# Nanobody design notes: single-stranded DNA-binding protein from Micrococcales

The target is a single-stranded DNA-binding protein from Micrococcales.

Target sequence: MSIPTRQCIVGEIASAPHMSKTTDGGERYFARIKIKARRPRPDGTYGPPAETFHNLVAFGRAAQRARTRVREGDVIVAAGYVREYVHTVAGVERRDEEFVMRWFGHDAWRTTYRIARTGHHRSEAAARRTTAPAEVGYATLAEGLAAAAEDALHAGGAR

The binder is a nanobody, numbered sequentially along the chain shown, not by an antibody scheme.

Starting nanobody: QVQLVESGGGLVQAGDSLRLSCAASGLTSKIYEMGWFRQAPGREREFVASIRVYSGKTYGTDSVKGRFAISRDNAKNTMYLQMNSLKPEDTAVYYCAAISLDDPNNPFAYWGQGTQVTVSS

Modelled complex:
Amino acid sequence: MSIPTRQCIVGEIASAPHMSKTTDGGERYFARIKIKARRPRPDGTYGPPAETFHNLVAFGRAAQRARTRVREGDVIVAAGYVREYVHTVAGVERRDEEFVMRWFGHDAWRTTYRIARTGHHRSEAAARRTTAPAEVGYATLAEGLAAAAEDALHAGGAR
Amino acid sequence: QVQLVESGGGLVQAGDSLRLSCAASGLTSKIYEMGWFRQAPGREREFVASIRVYSGKTYGTDSVKGRFAISRDNAKNTMYLQMNSLKPEDTAVYYCAAISLDDPNNPFAYWGQGTQVTVSS
């Protein structure tokens, strides 16, 4: 059995997101996404990185979640598909494309985040960290003397 | 936030060429598309041509197809309209306009003050 794969894009949200309604009354999320990519050359090498801007949309529940979780400046990985559409700008019909994201997450190389799991999937250890008082080793301060400070002490790793 | 300043207008004879410039300043990194519109006296403002800043894709109305060419110098944040084979019906005030990255419906929301082009027969 082959591993099922999906199309994805990686980029930075480059505009203030907008929420709107579709004709069916569903929610729609819109933002511009900046993608940095290298263009292949005929000789099989790649040109310098270039930044391009693209339309990024989500619908329904994906839009509801993106509204609060995907903001300008965020770097995300989004899985979904490219859709072409025809629209009018300044009285002229145009063909454009948009990426319809169905799954998305923040790029962990660019973002530090905490995970809160919905419902009863939360770990009890995480819940205890948020409610339990921290234990601080006050006893060792008795020696604040120094102790440790010396710091010093741990230079042994330098080899 | 974005300021647009047109230049290069003037009086020319039919058949002549003219090059318009539009210099952008301010938050130019937020410009998604720049374009040219024109308005003759007593008429509605009409779209002429536009260029998508980062892709270089261009759009233009049929009435100027083959005679006008739009281009952009990204380093100078300047857009150009090369107008060739000018006709008296090209007489108008030409406006530079821009679409922001932040505008989902692609409205031309930023406008210059315009430059007059007059083509005598």
């Amino acid at each position: 059995m082959s591993i099922p794969t999906r199309q994805c894009i990686v980029g930075e949200i480059a505009s203030a997101p907008h929420m709107s309604k579709t004709t069916d009354g569903g929610e729609r999320y819109f933002a511009r996404i900046k993608i940095k990519a290298r263009r292949p050359r005929p000789d099989g090498t790649y040109g310098p990185p270039a930044e391009t801007f693209h339309n990024l949309v989500a619908f329904g529940r994906a839009a509801q979640r993106a509204r609060t979780r995907v903001r300008e400046g965020d770097v995300i990985v989004a899985a979904g598909y490219v859709r072409e559409y025809v629209h009018t700008v300044a009285g002229v019909e145009r063909r454009d494309e948009e990426f319809v994201m169905r799954w998305f997450g923040h790029d962990a190389w660019r973002t530090t985040y905490r995970i809160a799991r919905t419902g009863h999937h939360r770990s009890e250890a995480a819940a205890r960290r948020t409610t339990a008082p921290a234990e601080v080793g006050y006893a060792t301060l008795a020696e604040g003397l120094a102790a440790a400070a010396e710091d010093a002490l741990h230079a042994g790793g330098a080899r | 936030q974005v300021q647009l300043v047109e230049s290069g207008g003037g009086l020319v004879q039919a058949g002549d060429s003219l090059r318009l410039s539009c210099a952008a300043s301010g938050l130019t990194s937020k410009i998604y598309e720049m374009g040219w519109f024109r308005q003759a006296p007593g008429r509605e403002r009409e779209f002429v041509a536009s260029i998508r800043v980062y892709s270089g894709k261009t759009y233009g109305t049929d009435s100027v197809k083959g005679r006008f060419a739009i281009s952009r110098d990204n380093a100078k944040n300047t857009m150009y309209l090369q107008m060739n084979s000018l006709k008296p019906e090209d007489t108008a005030v030409y406006y530079c306009a821009a679409i922001s990255l932040d505008d989902p419906n692609n409205p031309f929301a930023y406008w210059g003050q315009g430059t007059q082009v007059t083509v005598s027969s």

Every complex described here was modeled and every binding outcome was predicted from those models; nothing was measured.

## 1. Tyr32Val

The first design changed Tyr32, in CDR1 of the nanobody, to valine. In the starting model this tyrosine lay against two target residues, the side chains of Arg32 and Phe53.

The swap was predicted to be strongly deleterious, so the starting nanobody remained the running best. The model did not settle on a reliable placement for the variant, which leaves no new contacts to interpret. A likely reason is that valine has no aromatic ring and covers less of the target's arginine and phenylalanine than tyrosine does.

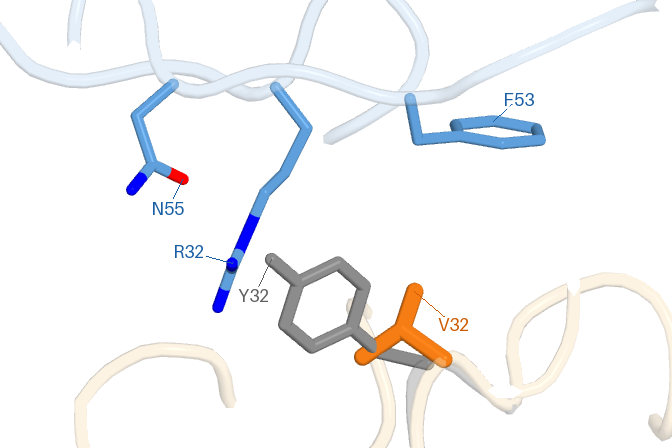
Close-up of Tyr32Val laid onto the earlier design's pose, with the old side chain in gray, the new one in orange, and target residues Arg32, Phe53 and Asn55 in blue. Dashes in these pictures mark polar contacts in a single prediction; some don't hold up in repeat predictions, and the text doesn't count them.

## 2. Leu101Val

This design shortened a CDR3 side chain, replacing the nanobody's Leu101 with valine. The leucine had packed against the same target pair, Arg32 and Phe53.

Predicted binding was about the same, and the running best did not change. Val101 kept its packing on the target's Phe53, and its backbone formed a hydrogen bond to the target's Arg32. Nearby, the nanobody's Tyr54 came to rest on target Glu51, while Asp102 lost its packing on target Ser15. Valine is smaller than leucine but still greasy, which probably explains why the swap was tolerated.

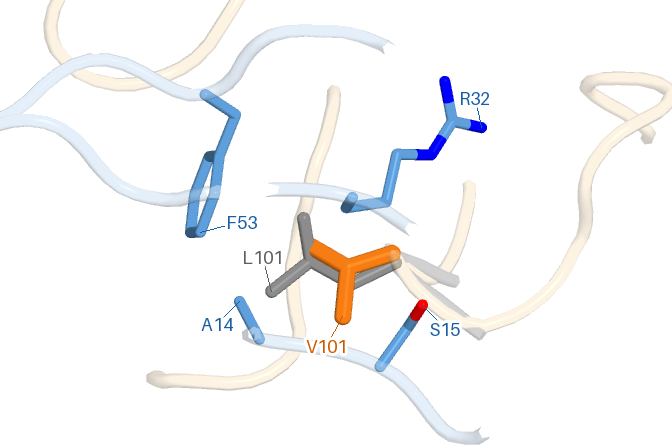
Close-up of Leu101Val, showing target residues Ala14, Ser15, Arg32 and Phe53.

## 3. Asn106Asp

Here Asn106, near the end of CDR3, became aspartate, a swap of almost equal size that adds a negative charge. The asparagine had made a hydrogen bond to the target's Arg32 and packed on its Val89.

The swap was predicted to be advantageous by a plain margin, and Asp106 was carried forward in the new running best. In place of the hydrogen bond, Asp106 formed a salt bridge with target Arg32, and it packed on both His87 and Val89. It also sat close to the target's Asp96, a like charge that should count against it. The likely reason for the gain is that a charged partner suits an arginine better than a neutral one, enough to outweigh that repulsion.

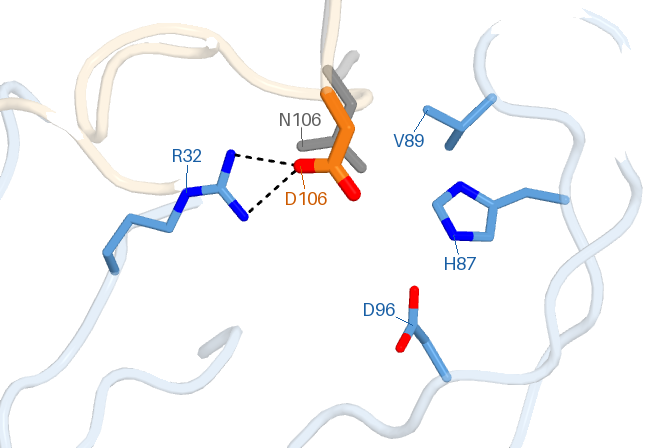
Close-up of Asn106Asp, showing target residues Arg32, His87, Val89 and Asp96.

## 4. Asp103Glu

The next design lengthened an acidic side chain in CDR3 by changing Asp103 to glutamate. Asp103 had met the target only through its backbone, which made a hydrogen bond to Arg32.

The swap was predicted to be neutral, and the running best stood. Glu103 made the same backbone hydrogen bond to the target's Arg32, with no new side-chain contact. Since the side chain appears to take no direct part in the interface, its length probably matters little.

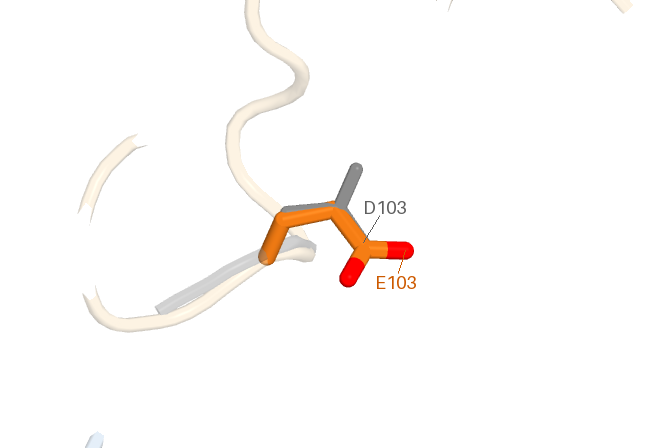
Close-up of Asp103Glu, where no target residue is close enough to be drawn.

## 5. Asp106Ser

This design returned to position 106, replacing the aspartate of the running best with serine. Asp106 had held a salt bridge with target Arg32 and packed on His87 and Val89, with target Asp96 close by.

By the score the serine variant was plainly inferior, and Asp106 was kept. Ser106 still made a hydrogen bond to the target's Arg32, but the salt bridge and the packing were gone. The backbone of the nanobody's Ser100 gained a hydrogen bond to Arg32, while Lys30 lost its hydrogen bond to the backbone of target Ala14. The missing negative charge is the likeliest cause, in line with the earlier preference for aspartate over asparagine.

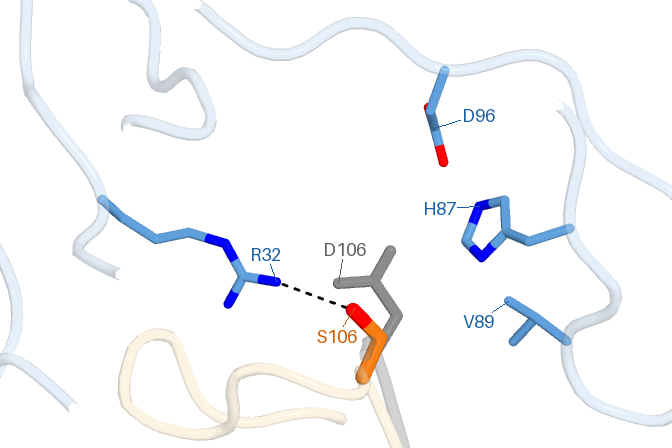
Close-up of Asp106Ser, showing target residues Arg32, His87, Val89 and Asp96.

## 6. Arg52Gln

Arg52, in CDR2, was changed to glutamine, which is polar but uncharged. The arginine had formed a salt bridge with the target's Asp96 while sitting near a like charge, the target's Arg94.

Predicted binding was weaker, and the running best kept Arg52. Gln52 retained only slight contact with target Arg94 and none with Asp96. Relief from the neighboring arginine evidently did not make up the difference; loss of the charge pairing with Asp96 is the probable reason.

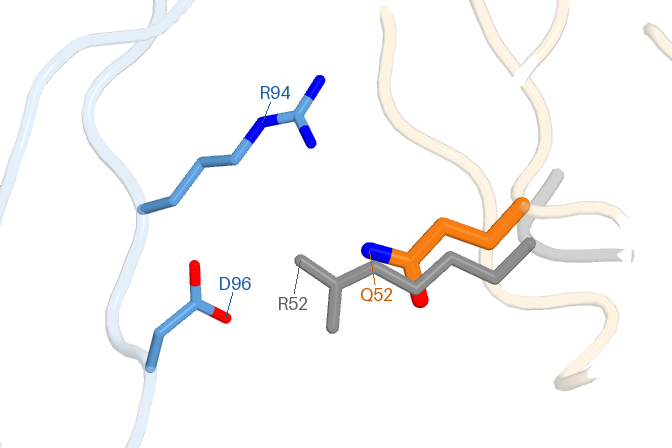
Close-up of Arg52Gln, showing target residues Arg94 and Asp96.

## 7. Tyr32Ile

A second aliphatic residue was placed at position 32 in CDR1, this time isoleucine, which is bulkier than valine. The tyrosine in the running best still packed on target Arg32 and Phe53.

The swap was predicted to be damaging by a large margin, and Tyr32 stayed. The whole pose shifted. Ile32 only grazed the target's Arg32, and contacts elsewhere went with it: Lys30 lost both its hydrogen bond to the backbone of Ala14 and its salt bridge with Glu72, and Ser50 lost its hydrogen bond to Arg94. Leu101 did pick up packing on target Ser15. Added aliphatic bulk did not replace the tyrosine, which suggests that the aromatic ring itself is what counts here.

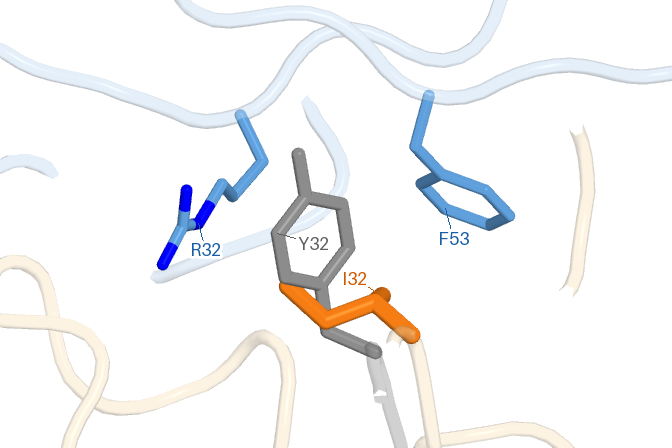
Close-up of Tyr32Ile, showing target residues Arg32 and Phe53.

## 8. Arg52Trp

In this design Arg52 of CDR2 became tryptophan, exchanging a positive charge for a large aromatic ring. As before, the arginine paired with target Asp96 and lay close to target Arg94.

The variant was far inferior by the score, leaving the running best unchanged. No dependable placement emerged from the model, so its contacts cannot be read. Tryptophan cannot form a salt bridge with Asp96, and its bulk may also fit poorly at this spot.

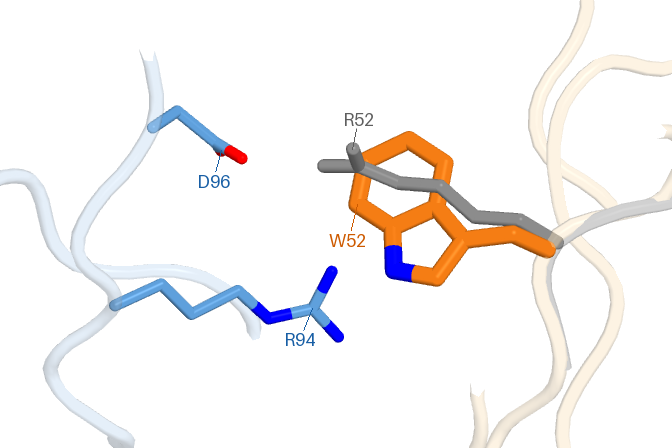
Close-up of Arg52Trp laid onto the earlier design's pose, showing target residues Arg94 and Asp96.

## 9. Ser50Gln

Ser50, another CDR2 residue, was replaced by glutamine, which is also polar but considerably longer. The serine had made a hydrogen bond to the target's Arg94.

Predicted binding was much weaker, and Ser50 was retained. Gln50 touched target Val89 and Arg94 only lightly and did not recover the hydrogen bond. Lys30 also lost its bond to the backbone of Ala14, and Asp106 moved out of range of the like-charged Asp96. The probable reason is size: the longer side chain seems not to fit where the small serine did.

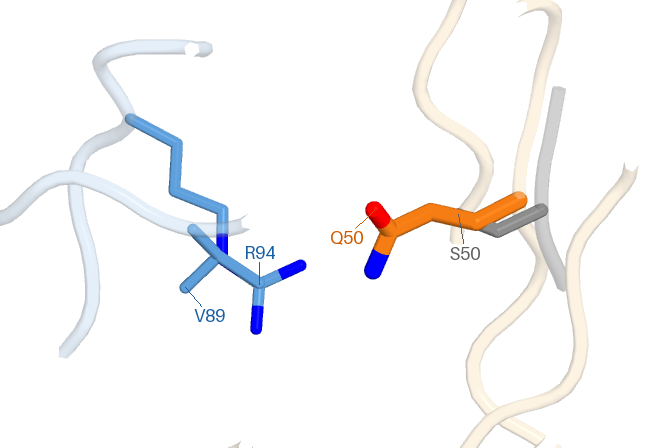
Close-up of Ser50Gln, showing target residues Val89 and Arg94.

## 10. Tyr32Asn

Position 32 was tested again, now with asparagine, a small polar residue. The tyrosine it replaced was packed on target Arg32 and Phe53.

This swap was predicted to be highly deleterious, and the running best was unchanged. The model gave no trustworthy pose for it. Asparagine lacks an aromatic ring, as valine and isoleucine do, so the same explanation probably applies.

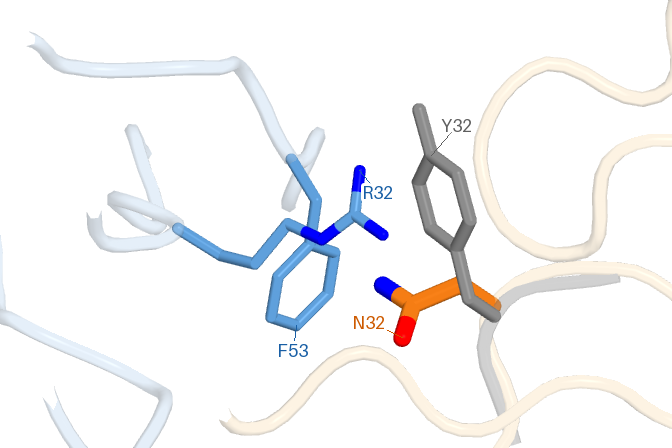
Close-up of Tyr32Asn laid onto the earlier design's pose, showing target residues Arg32 and Phe53.

## 11. Tyr54Gly

This design removed a whole side chain from CDR2 by changing Tyr54 to glycine. The tyrosine had packed on the target's Phe53.

The swap was predicted to be beneficial, a plain improvement, and Gly54 joined Asp106 in the new running best. Gly54 itself made only faint contact with target Glu51 and Thr52. Meanwhile the nanobody's Tyr32 gained a hydrogen bond to the target's Arg32. The contacts do not fully explain why losing an aromatic side chain should help; one possibility is that Tyr54's bulk had kept its neighbors from settling well.

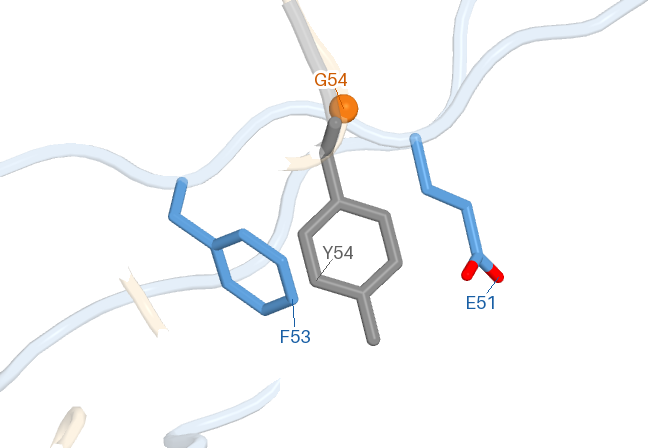
Close-up of Tyr54Gly, showing target residues Glu51 and Phe53.

## 12. Pro104Gln

Pro104, in CDR3, was exchanged for glutamine, which is longer, more flexible and polar. The proline had packed on the target's His18 and Phe30.

The outcome was predicted to be neutral, and the running best kept its proline. Gln104 preserved the packing on both target residues and added a hydrogen bond to target Arg28, while Asp106 regained packing on His87. The extra bond brought no predicted gain, perhaps because holding a flexible side chain in place offsets its value.

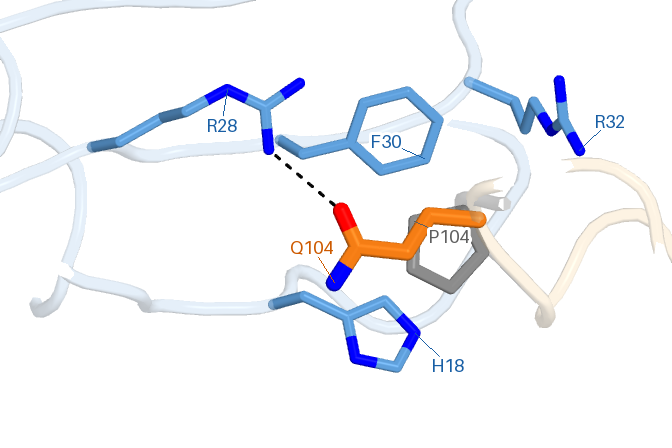
Close-up of Pro104Gln, showing target residues His18, Arg28, Phe30 and Arg32.

## 13. Tyr32Phe

Here Tyr32 became phenylalanine, which keeps the ring and drops the hydroxyl group. In the running best the tyrosine made a hydrogen bond to target Arg32 as well as packing on Arg32 and Phe53.

Predicted binding hardly changed, so the swap was tolerated but not adopted. Phe32 kept the packing on both target residues and lost the hydrogen bond. This suggests that the ring does most of the work at this position and the hydroxyl adds little.

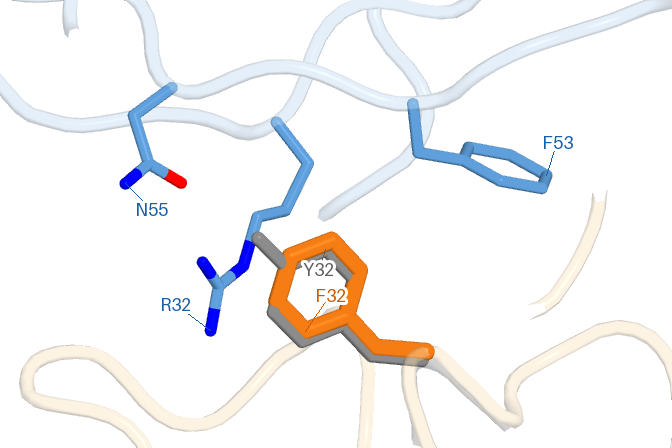
Close-up of Tyr32Phe, showing target residues Arg32, Phe53 and Asn55.

## 14. Phe108Leu

This design changed Phe108, at the end of CDR3, to leucine, which is still hydrophobic but not aromatic. The phenylalanine had packed on the target's Val89 and Ala90.

The swap was predicted to be severely damaging, and Phe108 remained. The model found no reliable pose, so no replacement contacts can be described. Leucine's smaller, non-aromatic side chain probably fills this hydrophobic spot less well.

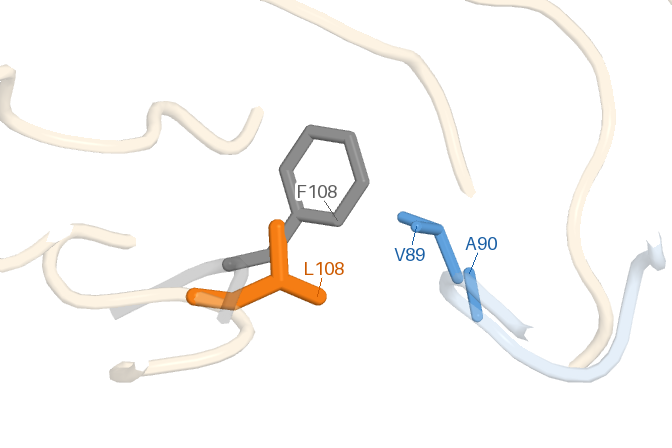
Close-up of Phe108Leu laid onto the earlier design's pose, showing target residues Val89 and Ala90.

## 15. Asp102Tyr

Asp102 of CDR3 was replaced by tyrosine, trading a compact acid for a large aromatic residue. The aspartate had packed on target Ser15 and made a hydrogen bond to the backbone of Ala16, despite lying near the like-charged Glu72.

The tyrosine variant was inferior by a plain margin, and the running best held. Tyr102 still packed on Ser15 and gained a hydrogen bond to target Glu72, but the bond to Ala16 was lost. So were the hydrogen bonds of Tyr32 to Arg32 and Ser50 to Arg94, while Ser55 gained packing on Thr52. The larger side chain probably disturbed the surrounding fit by more than its new bond repaid.

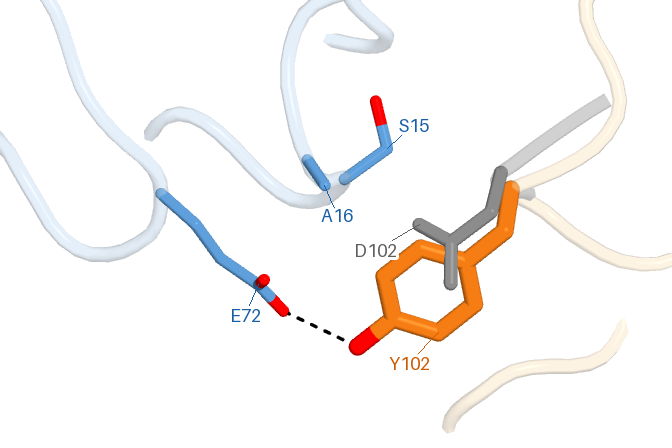
Close-up of Asp102Tyr, showing target residues Ser15, Ala16 and Glu72.

## 16. Tyr32Asn, with Gly54 present

The asparagine swap at position 32 was repeated in the newer running best, which carried Gly54. Tyr32 now had a hydrogen bond to target Arg32 in addition to its packing on Arg32 and Phe53.

Again the swap was predicted to be strongly deleterious, and Tyr32 was kept. As before, no reliable pose was obtained. The changed CDR2 did not rescue asparagine, consistent with a need for an aromatic ring.

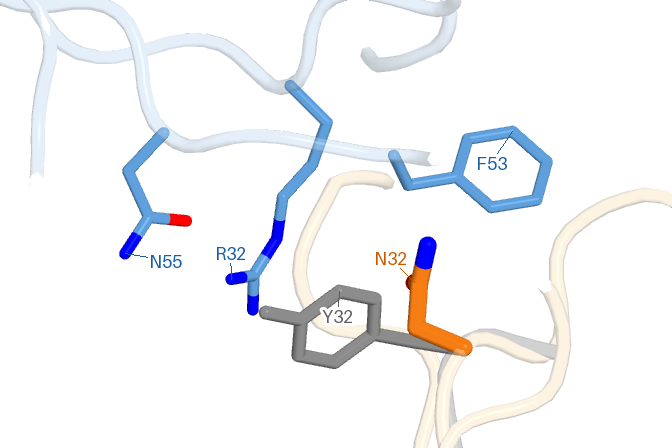
Close-up of Tyr32Asn laid onto the pose of the earlier design carrying Gly54, showing target residues Arg32, Phe53 and Asn55.

## 17. Leu101Ser

Leu101 in CDR3 was changed to serine, which is both smaller and polar. The leucine packed on target Arg32 and Phe53, and its backbone made a hydrogen bond to Arg32.

Predicted binding was far weaker, and Leu101 stayed in place. Yet the listed contacts all survived, and Ser101 even added a hydrogen bond to the backbone of target Ala14. The contacts therefore do not account for the result. Since valine had been tolerated here, the loss of a hydrophobic side chain is a plausible cause.

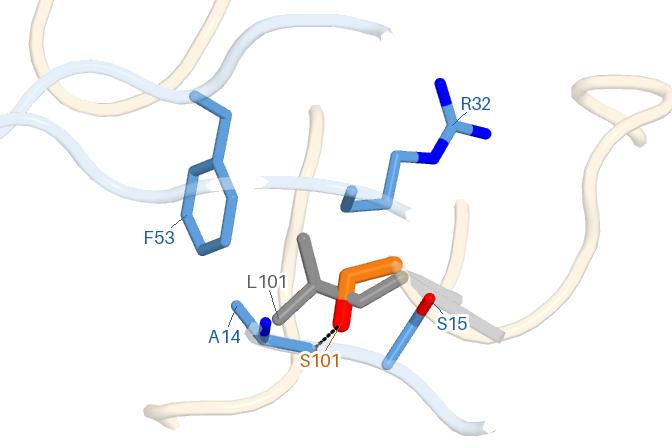
Close-up of Leu101Ser, showing target residues Ala14, Ser15, Arg32 and Phe53.

## 18. Lys30Pro

The last design replaced Lys30, in CDR1, with proline, removing a long positive side chain and stiffening the backbone. The lysine had formed a salt bridge with the target's Glu72.

The swap was predicted to be very damaging, and it was not carried forward. Pro30 made no lasting contact with the target. Asp102 also lost its hydrogen bond to the backbone of Ala16, and Asp106 its packing on Val89. The lost charge pairing probably contributed, though proline's rigidity may have mattered as well, and this one swap cannot separate the two.

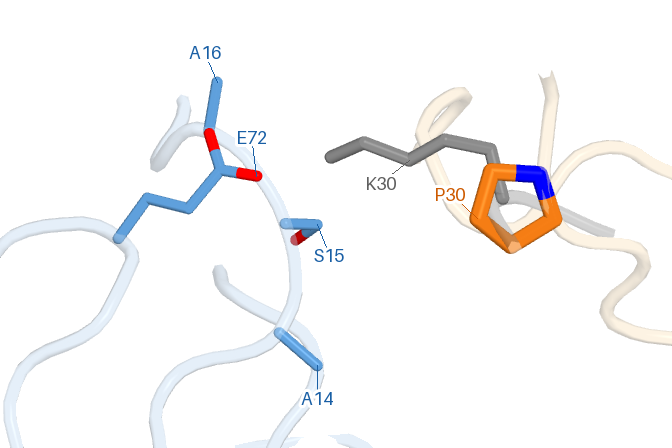
Close-up of Lys30Pro, showing target residues Ala14, Ser15, Ala16 and Glu72.

## The overall best

The best design was the starting nanobody with Asn106Asp/Tyr54Gly. Its predicted binding was far stronger than that of the starting nanobody, and its modeled interface was confident.

Final nanobody: QVQLVESGGGLVQAGDSLRLSCAASGLTSKIYEMGWFRQAPGREREFVASIRVGSGKTYGTDSVKGRFAISRDNAKNTMYLQMNSLKPEDTAVYYCAAISLDDPNDPFAYWGQGTQVTVSS

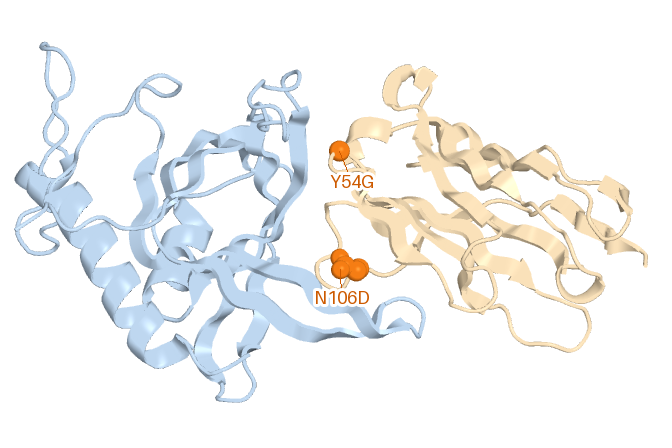
The whole final complex, with the target in pale blue, the nanobody in pale orange, and the side chains that differ from the start as orange spheres.

## What this target wants from a binder

The predictions favor an aromatic residue at nanobody position 32, against the target's Arg32 and Phe53. Tyrosine and phenylalanine scored alike, while valine, isoleucine and asparagine all fared far worse. Position 101, beside the same pair, favors an aliphatic side chain: leucine or valine, but not serine. Position 108 favors phenylalanine over leucine against Val89 and Ala90.

Charge should be matched to the target's own. An acid at position 106 suits target Arg32, and aspartate was preferred to both asparagine and serine. An arginine at 52 suits Asp96; neither glutamine nor tryptophan replaced it. Lysine at 30 faces Glu72 and is worth keeping, although proline was the only alternative tried. Some like charges nearby appear tolerable when a good opposite partner is also in reach.

Size matters in CDR2. The predictions favor small serine over glutamine at 50, and glycine over tyrosine at 54, though the reason for the latter remains uncertain. In CDR3, aspartate at 102 was preferred to bulky tyrosine. Position 103 accepted either acid, and 104 accepted proline or glutamine, so these two look the most open to change.

Overall, the predictions advise against removing the ring at 32, placing a polar residue at 101, or neutralizing the charges at 52 and 106. They also caution that an added contact is no guarantee of improvement: several swaps gained a hydrogen bond and still scored no better, or worse.